# Tuning a minibinder against a Spongiibacter acyl-CoA thioester hydrolase

The target was an acyl-CoA thioester hydrolase from Spongiibacter, or possibly one domain of it: MARDISSQRLELDNYPLQKLMETRYSDMDSYAHLNNGSIGRLYENCRALMHIEIYQKTDLFVPNATERTLLVECRLRYLHEGHFPGAVTVGTGIGGIGRSSYRVHQALFQDGRCIGLCDAVMVRVLGDTPSAIEGELRDRFSALLVKAPE

The starting design was a 63-residue minibinder: SALEKVTNYALELVKDDDSPEVEIIMHIEYDGDEITIDAITERKKYKYAIKYKDNKFTYKQLR

Structure prediction before any mutation:
């Protein structure tokens, strides 16, 4: 694995979607640090919000939804501990778009510092079949690409 | 969520590594009952197959 993380990943402004959330007491371990599993839930919630933005509908999350987004790989990097109380911000954006698959880049910030990263590989599925991301849908995915600093 | 529980279990398996940064990669297959996990630290790469059934975790270290 490359030990260096691109500085682009550590800048909140490079993520088109940014969600400020208060930490909750229930998100903490017994030492008042953010539980690592609770961090996963923060990323998951923000991916759901991103999909609502892209598809402009909320029936993606109902049983028997025709349009689905499946997580097939999730990479979590824990860089620093998070703390309660306080707010966190999750940056979310698209890291790349394949035929039916795409990458979601996320970063977690507290007190002006990136404390973690999440990279998800996801697949667009219609009726249990991986389906191409094309046309207007592909334009909506592209509109949420992360910034690449020049 | 199930991913939260699997992540916490994987982190517990490598707690004695004591590295300041940890990376967890989960590979999810929807037609199986196992999740393959890579845990990567400065010291070592660990690979596990993890099952969650009847509120219990089991694991097997892979090569």
């Amino acid at each position: 694995m490359a030990r260096d993380i691109s500085s682009q990943r550590l800048e909140l402004d490079n993520y088109p979607l940014q969600k400020l959330m208060e930490t909750r007491y229930s998100d903490m371990d017994s030492y008042a640090h953010l539980n690592n599993g609770s961090i996963g839930r923060l990323y998951e919630n923000c991916r759901a919000l991103m999909h609502i933005e892209i598809y402009q509908k909320t029936d993606l999350f109902v049983p028997n939804a025709t349009e689905r987004t499946l997580l097939v790989e999730c990479r979590l990097r824990y860089l620093h501990e998070g703390h309660f109380p306080g707010a966190v911000t999750v940056g979310t954006g698209i890291g790349g778009i394949g035929r039916s698959s795409y990458r979601v880049h996320q970063a977690l910030f507290q007190d002006g510092r990136c404390i973690g990263l999440c990279d998800a590989v996801m697949v667009r599925v219609l009726g249990d079949t991986p389906s191409a991301i094309e046309g207007e849908l592909r334009d909506r995915f592209s509109a949420l690409l992360v910034k690449a600093p020049e | 969520s199930a991913l939260e529980k699997v992540t916490n279990y994987a982190l517990e398996l490598v707690k004695d590594d004591d590295s300041p940064e940890v990376e967890i990669i989960m590979h999810i297959e929807y037609d199986g009952d196992e999740i393959t996990i890579d845990a990567i630290t400065e010291r070592k790469k660990y690979k596990y197959a993890i099952k969650y059934k009847d509120n219990k975790f089991t694991y097997k270290q892979l090569r």

The site centred on a target strand, L70 to Y78, with helical residues G37 and R41 and the loop around N36 nearby. The binder's first strand ran antiparallel to it, with V22, I24, M26 and I28 making backbone hydrogen bonds to the target's Y78, L76, C74 and V72. Between these, the binder's E23, I25 and H27 lay against the target's charged row of R77, R75 and E73. The binder's first helix covered the neighbouring surface through E4, N8 and L11.

Every structure and binding change described here was predicted by computation, and none was measured. Each round mutated the best design so far, called the parent.

## Round 1: E4I, L11F and I25P

Together, E4I, L11F and I25P were predicted to weaken binding greatly. In the parent, E4 formed a salt bridge with the target's R41, L11 rested on N36 and Y78, and I25 lay across E73 and R75. The variant had no reliable placement on the target. Proline lacks a backbone NH and suits strands poorly, which makes I25P a suspect, but the three mutations could not be separated.

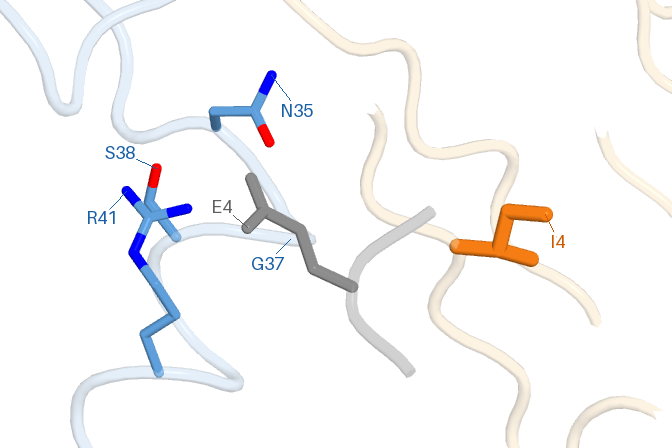
E4I near the target's G37 and R41, with the variant laid onto the parent's pose; the old side chain is gray, the new one orange and target residues blue. Each close-up shows one of several predicted models, with close polar atoms joined by dashes; a bond that most other predictions lack is treated as absent in the text.

## Round 2: N8E

N8E was predicted to leave binding about the same. On the binder's helix, N8 had hydrogen-bonded to the target's N35 and to the backbone of G37. Glutamate lost the N35 bond but kept the other and leaned against G37, suggesting that the N35 bond contributed little. The parent was retained.

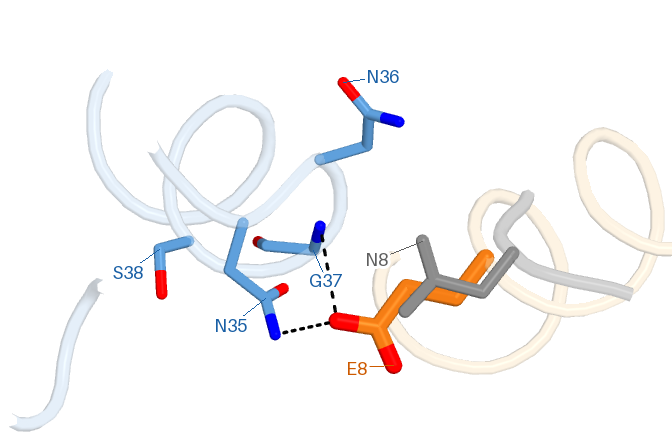
N8E beside the target's N35, N36, G37 and S38.

## Round 3: E23Y

With E23Y, the design was far less likely to bind, by the model. The binder's E23 had lain between the target's R75 and R77, forming a salt bridge with R75. Tyrosine removed the charge and added a bulky ring, but no trustworthy complex emerged to show whether either change was responsible. The mutation was dropped.

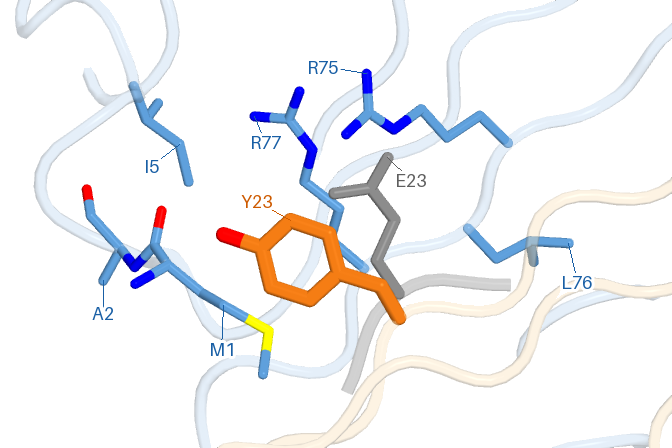
E23Y near the target's R75, L76 and R77.

## Round 4: L11F, E23S and I24V

The combination of L11F, E23S and I24V scored below the parent in predicted binding. F11 touched the target's L76 instead of N36 and Y78. S23 reached R77 but not R75, while V24 kept the backbone bond to L76.

The binder also shifted, and its E4 lost the salt bridge to the target's R41, although N8 now touched that arginine. The larger ring at position 11 may have displaced the helix, but no mutation was isolated, and none was kept.

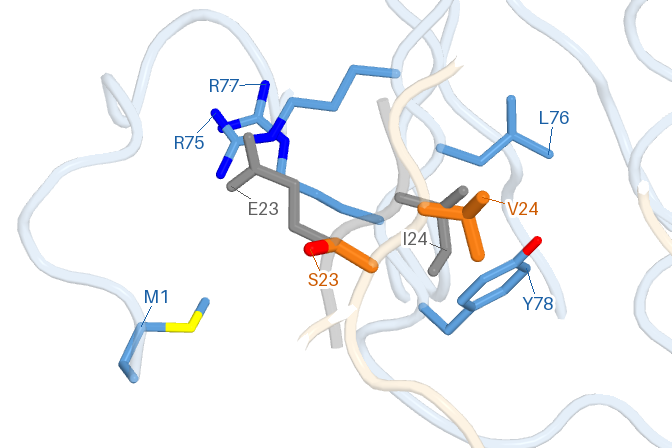
E23S and I24V along the target's R75, L76, R77 and Y78.

## Round 5: L3M, E23M and I24E

L3M, E23M and I24E were jointly predicted to be very harmful. The binder's L3 had only grazed the target's L71, E23 had paired with R75, and I24 had bonded to the L76 backbone. The model could not place the variant with confidence. A charge at position 24, on the strand's hydrophobic face, was one plausible cost among the three. The parent stood.

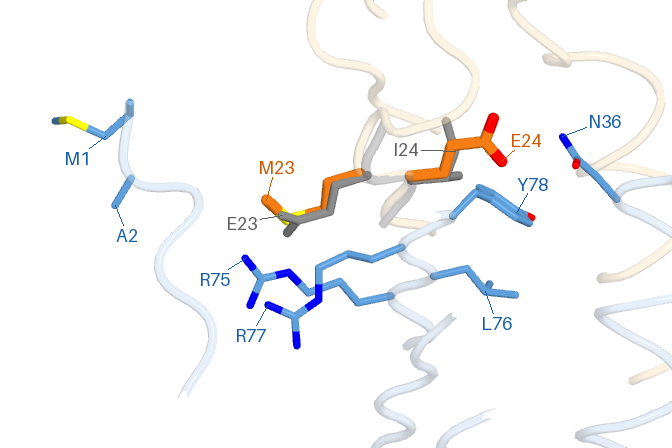
E23M and I24E near the target's R75, L76, R77 and Y78.

## Round 6: E23K

Reversing a charge with E23K made little difference to predicted binding. Lysine lost the salt bridge and the contact with the target's R77, but still lay against R75. The binder shifted, giving up contacts from N8 to G37, L11 to Y78 and M26 to C74. The salt bridge therefore seemed dispensable, and its loss alone was a poor explanation for round 3. E23 stayed.

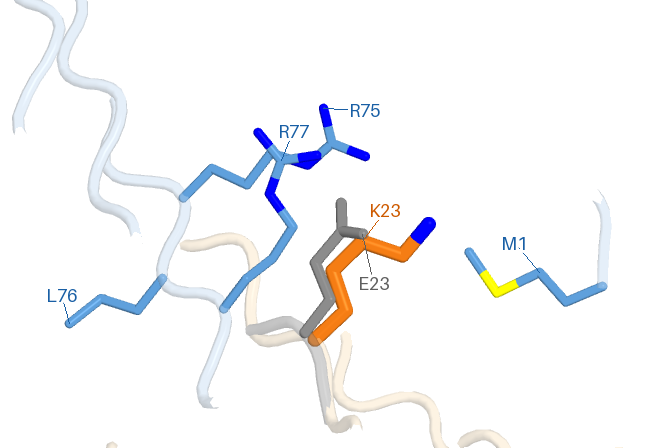
E23K beside the target's R75 and R77.

## Round 7: Y30F

Y30F was predicted to be harmless, with no clear gain. At the end of the binder's first strand, Y30 had touched the target's L70 and L71 and hydrogen-bonded to the L71 backbone. Phenylalanine, which lacks the hydroxyl, kept only L70, while the binder's E21 picked up contact with M1. The ring alone appeared sufficient, and the parent was unchanged.

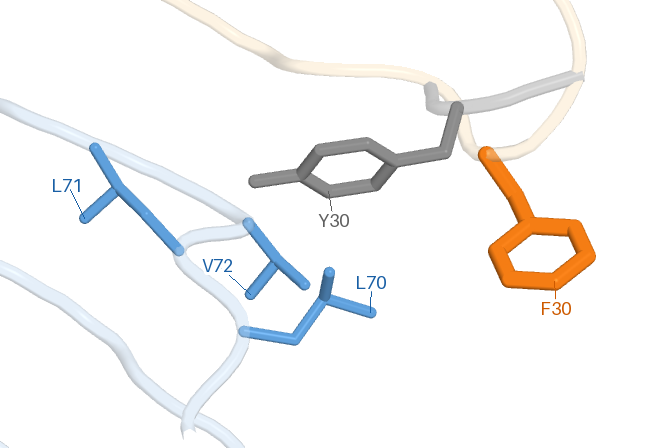
Y30F next to the target's L70, L71 and V72.

## Round 8: T7I, V22I and Y59S

The variant carrying T7I, V22I and Y59S was predicted to bind more tightly. On the binder's helix, T7 had barely reached the target's L76 and Y78, whereas isoleucine settled against G37 and L76. I22 kept the backbone bond to Y78 and added packing against it. Position 59 made no lasting target contact as either residue.

Elsewhere, the binder's L3 met the target's E44, L11 left Y78, and Y30 traded its L71 contacts for a hydrogen bond to D128. Fuller hydrophobic coverage of L76 and Y78 was a reasonable explanation, though the credit belonged to the set. All three mutations entered the new parent.

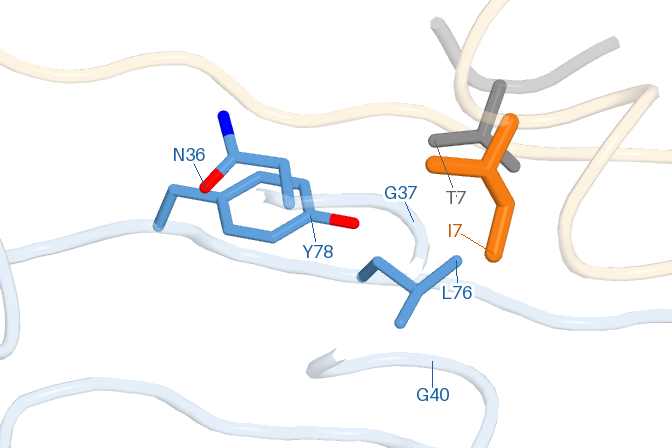
T7I among the target's N36, G37, L76 and Y78.

## Round 9: S1D

S1D was predicted to weaken binding. The binder's first residue had hydrogen-bonded to the target's E44, but aspartate hardly touched it, and the bond from the binder's Y30 to D128 also disappeared. Repulsion between two neighbouring carboxylates was a likely cause. Serine was kept.

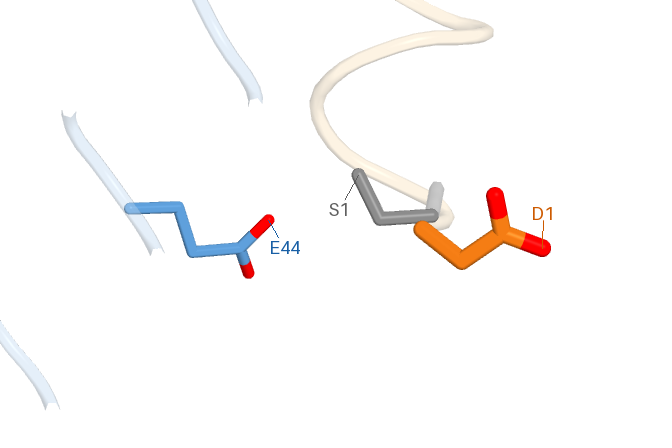
S1D near the target's E44.

## Round 10: E4Q

E4Q scored about level with the parent in predicted binding. The binder's E4 had touched the target's G37 and formed a salt bridge with R41; glutamine simply packed against R41. I7 and N8 lost contacts with G37, while L11 regained Y78 and Y30 returned from D128 to L71. A neutral side chain of similar length apparently served as well, and E4 remained.

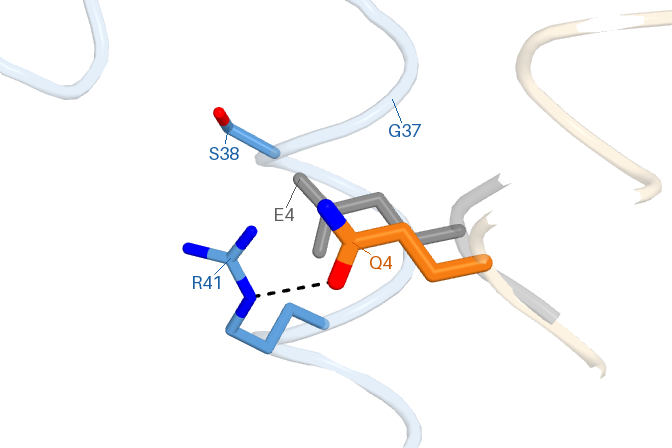
E4Q facing the target's G37, S38 and R41.

## Round 11: D54N

D54N had no appreciable effect on predicted binding. This binder loop position made no steady target contact before or after, so removing its charge had little to disturb. The binder's L11 regained contact with the target's Y78, but the mutation was not carried forward.

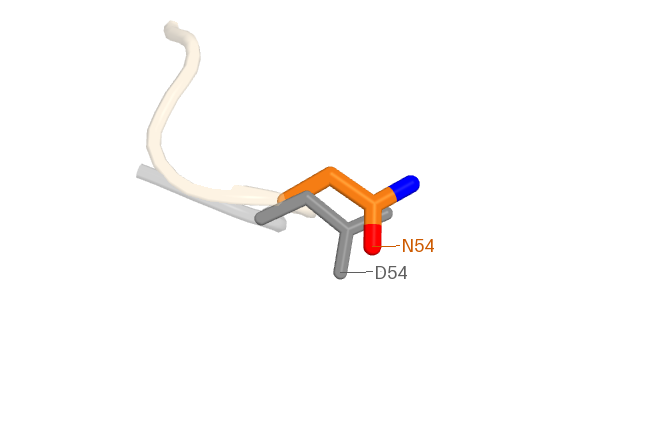
D54N, with no target residue close enough to be drawn.

## Round 12: L3F, E21R and M26Q

With L3F, E21R and M26Q, the design was predicted to bind far more weakly. In the parent, L3 touched the target's E44 and L71, E21 touched M1 and L79 and bonded to the A2 backbone, and M26 both paired with and packed against C74. No dependable pose was found. Crowding at position 3, charge reversal at 21 or a polar group at 26 could each have contributed, and all were discarded.

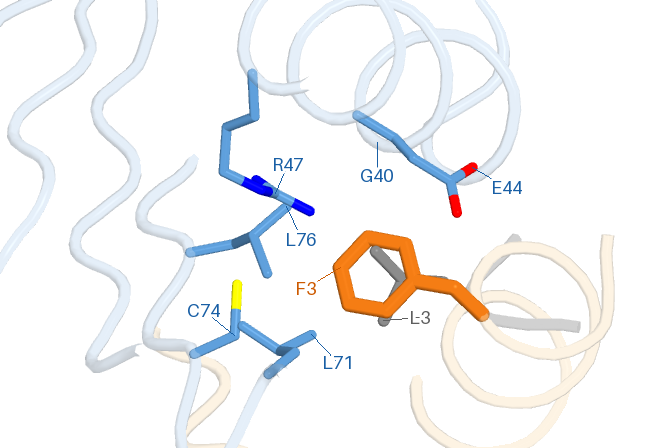
L3F near the target's E44, R47, L71 and L76.

## Round 13: E23K, I24V and Y30D

E23K, I24V and Y30D together were predicted to be harmful. The binder adopted a different pose, with V24 pairing with the target's C74 instead of L76 and K23 lying on E73 instead of R75 and R77. The strand had slipped by two residues. D30 made no steady contact, where tyrosine had reached L70 and D128.

E23K alone had been tolerated in an earlier parent, which pointed toward the lost ring, the smaller residue at 24 or the combination. The parent was retained.

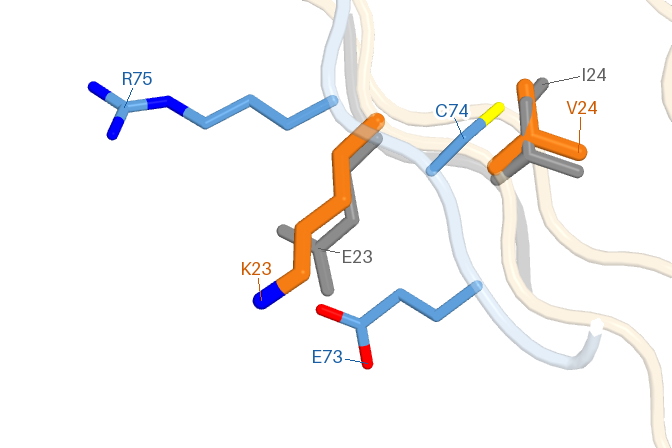
E23K and I24V by the target's E73, C74 and R75, with the old binder laid onto the new pose.

## Round 14: T41V

T41V was predicted to strengthen binding greatly. Position 41, on the binder's second strand, had no steady target contact with either side chain. Elsewhere, the binder's I28 gained contact with the target's E73, and Y30 recovered its packing and hydrogen bond with L71. S1 and L3 left E44, and E4 left G37.

These contacts did not explain so large a gain. Valine replaces threonine's hydroxyl with a methyl group and may have steadied the binder's own fold. This variant became the parent.

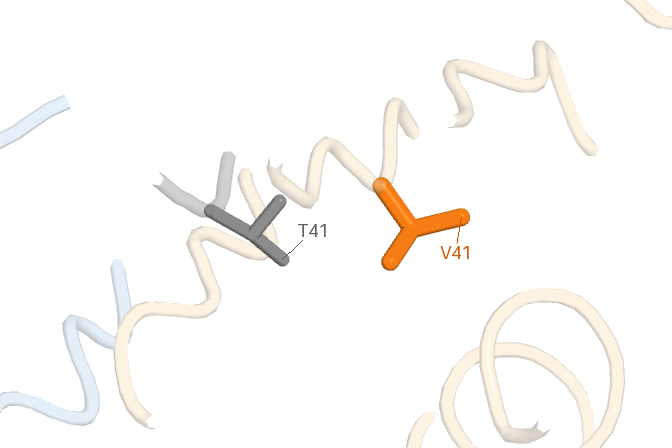
T41V, with the old binder laid onto the new pose and no target residue close enough to be drawn.

## Round 15: M26I

Predicted binding held steady with M26I. Methionine had packed against the target's C74 and L76, while isoleucine kept the backbone bond and packing with C74 alone. The binder's I24 gained contact with Y78, and I28 lost E73. A shorter hydrophobic side chain seemed adequate, but M26 stayed.

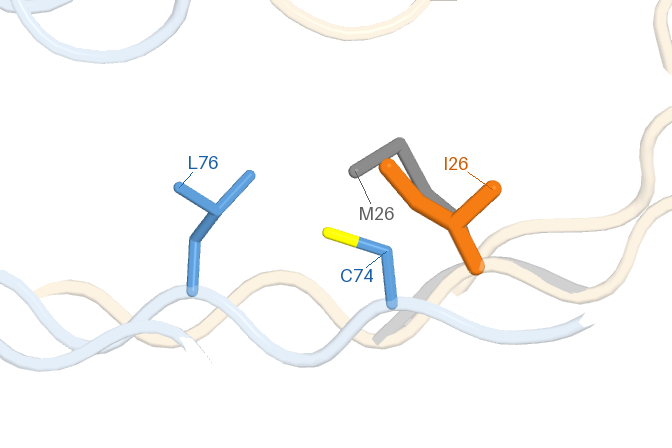
M26I against the target's C74 and L76.

## Round 16: E4F, I24R and I28P

The set E4F, I24R and I28P scored far below the parent in predicted binding. The binder's E4 had paired with the target's R41, I24 with the L76 backbone, and I28 with the V72 backbone amid packing from L71 to E73. The variant had no credible docked position. Proline cannot donate a backbone hydrogen bond, and arginine put a charge on the hydrophobic face, so several causes were possible. None of the mutations was kept.

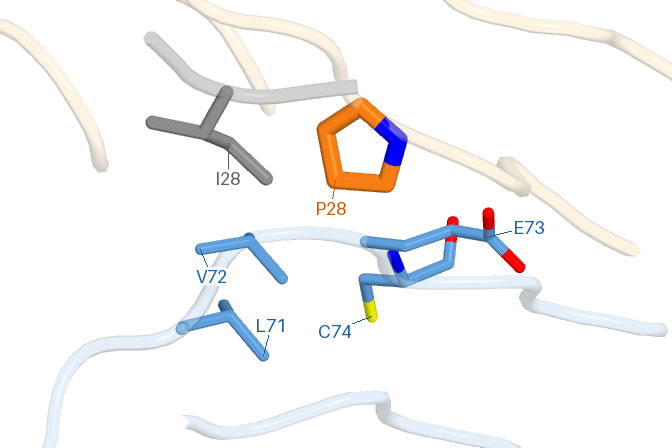
I28P beside the target's L71, V72 and E73, with the variant laid onto the parent's pose.

## Round 17: L3A

Trimming the helix with L3A was predicted to be harmless. The binder's leucine had rested on the target's L71, which alanine scarcely reached. That contact seemed to add little, and the parent was unchanged.

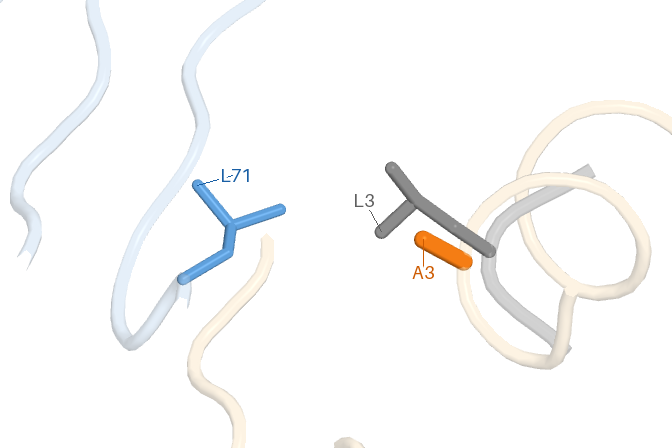
L3A near the target's L71.

## Round 18: E23Y

E23Y, now tried on the current parent, left predicted binding essentially unchanged. Tyrosine gave up the target's R75 but packed against M1 and R77, and the binder's I25 gained contact with E73. The same mutation had been predicted to be very harmful in round 3, so the intervening changes seemed to have made the design more tolerant. E23 was kept.

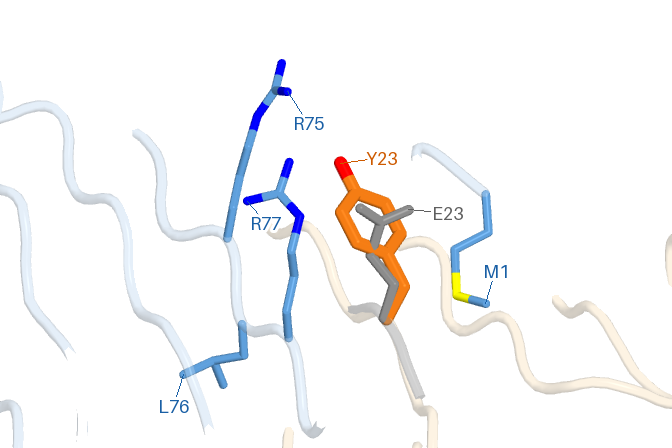
E23Y among the target's M1, R75 and R77.

## The final design

The best design came from round 14 and carried T7I, V22I, T41V and Y59S. It was predicted to bind far more tightly than the start, with a confidently modelled interface.

Its sequence was: SALEKVINYALELVKDDDSPEIEIIMHIEYDGDEITIDAIVERKKYKYAIKYKDNKFTSKQLR

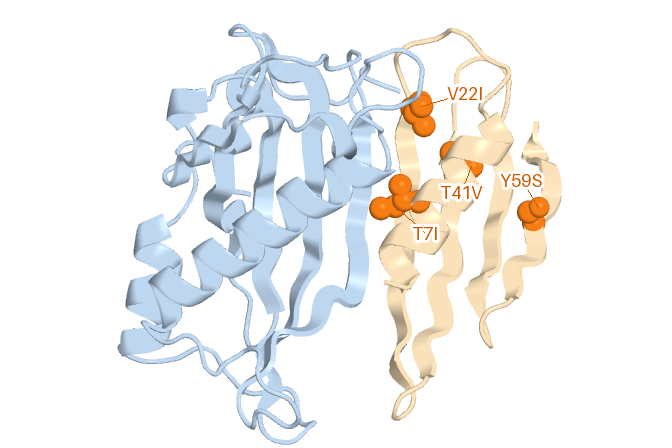
The final complex, with the target in pale blue, the binder in pale orange and side chains that differ from the start as orange spheres.

## What this target wants from a binder

The predictions favored a binder strand paired in register with the target's V72 to Y78, through binder positions 22, 24, 26 and 28. Hydrophobic side chains suited these positions: isoleucine at 22, 24 and 28, and methionine or isoleucine at 26. They also favored I7 and L11 on the helix, covering the target's L76 and Y78, and an aromatic ring at 30 against L70. Away from the interface, valine at binder position 41 gave the clearest single predicted gain.

The binder's salt bridges from E4 to R41 and from E23 to R75 could each be given up, although tolerance at position 23 depended on the rest of the sequence. The predictions argued against aspartate at position 1, near the target's E44. They also cautioned against proline in the pairing strand and charged or polar residues at 24, 26 and 30, though those were only tried alongside other mutations.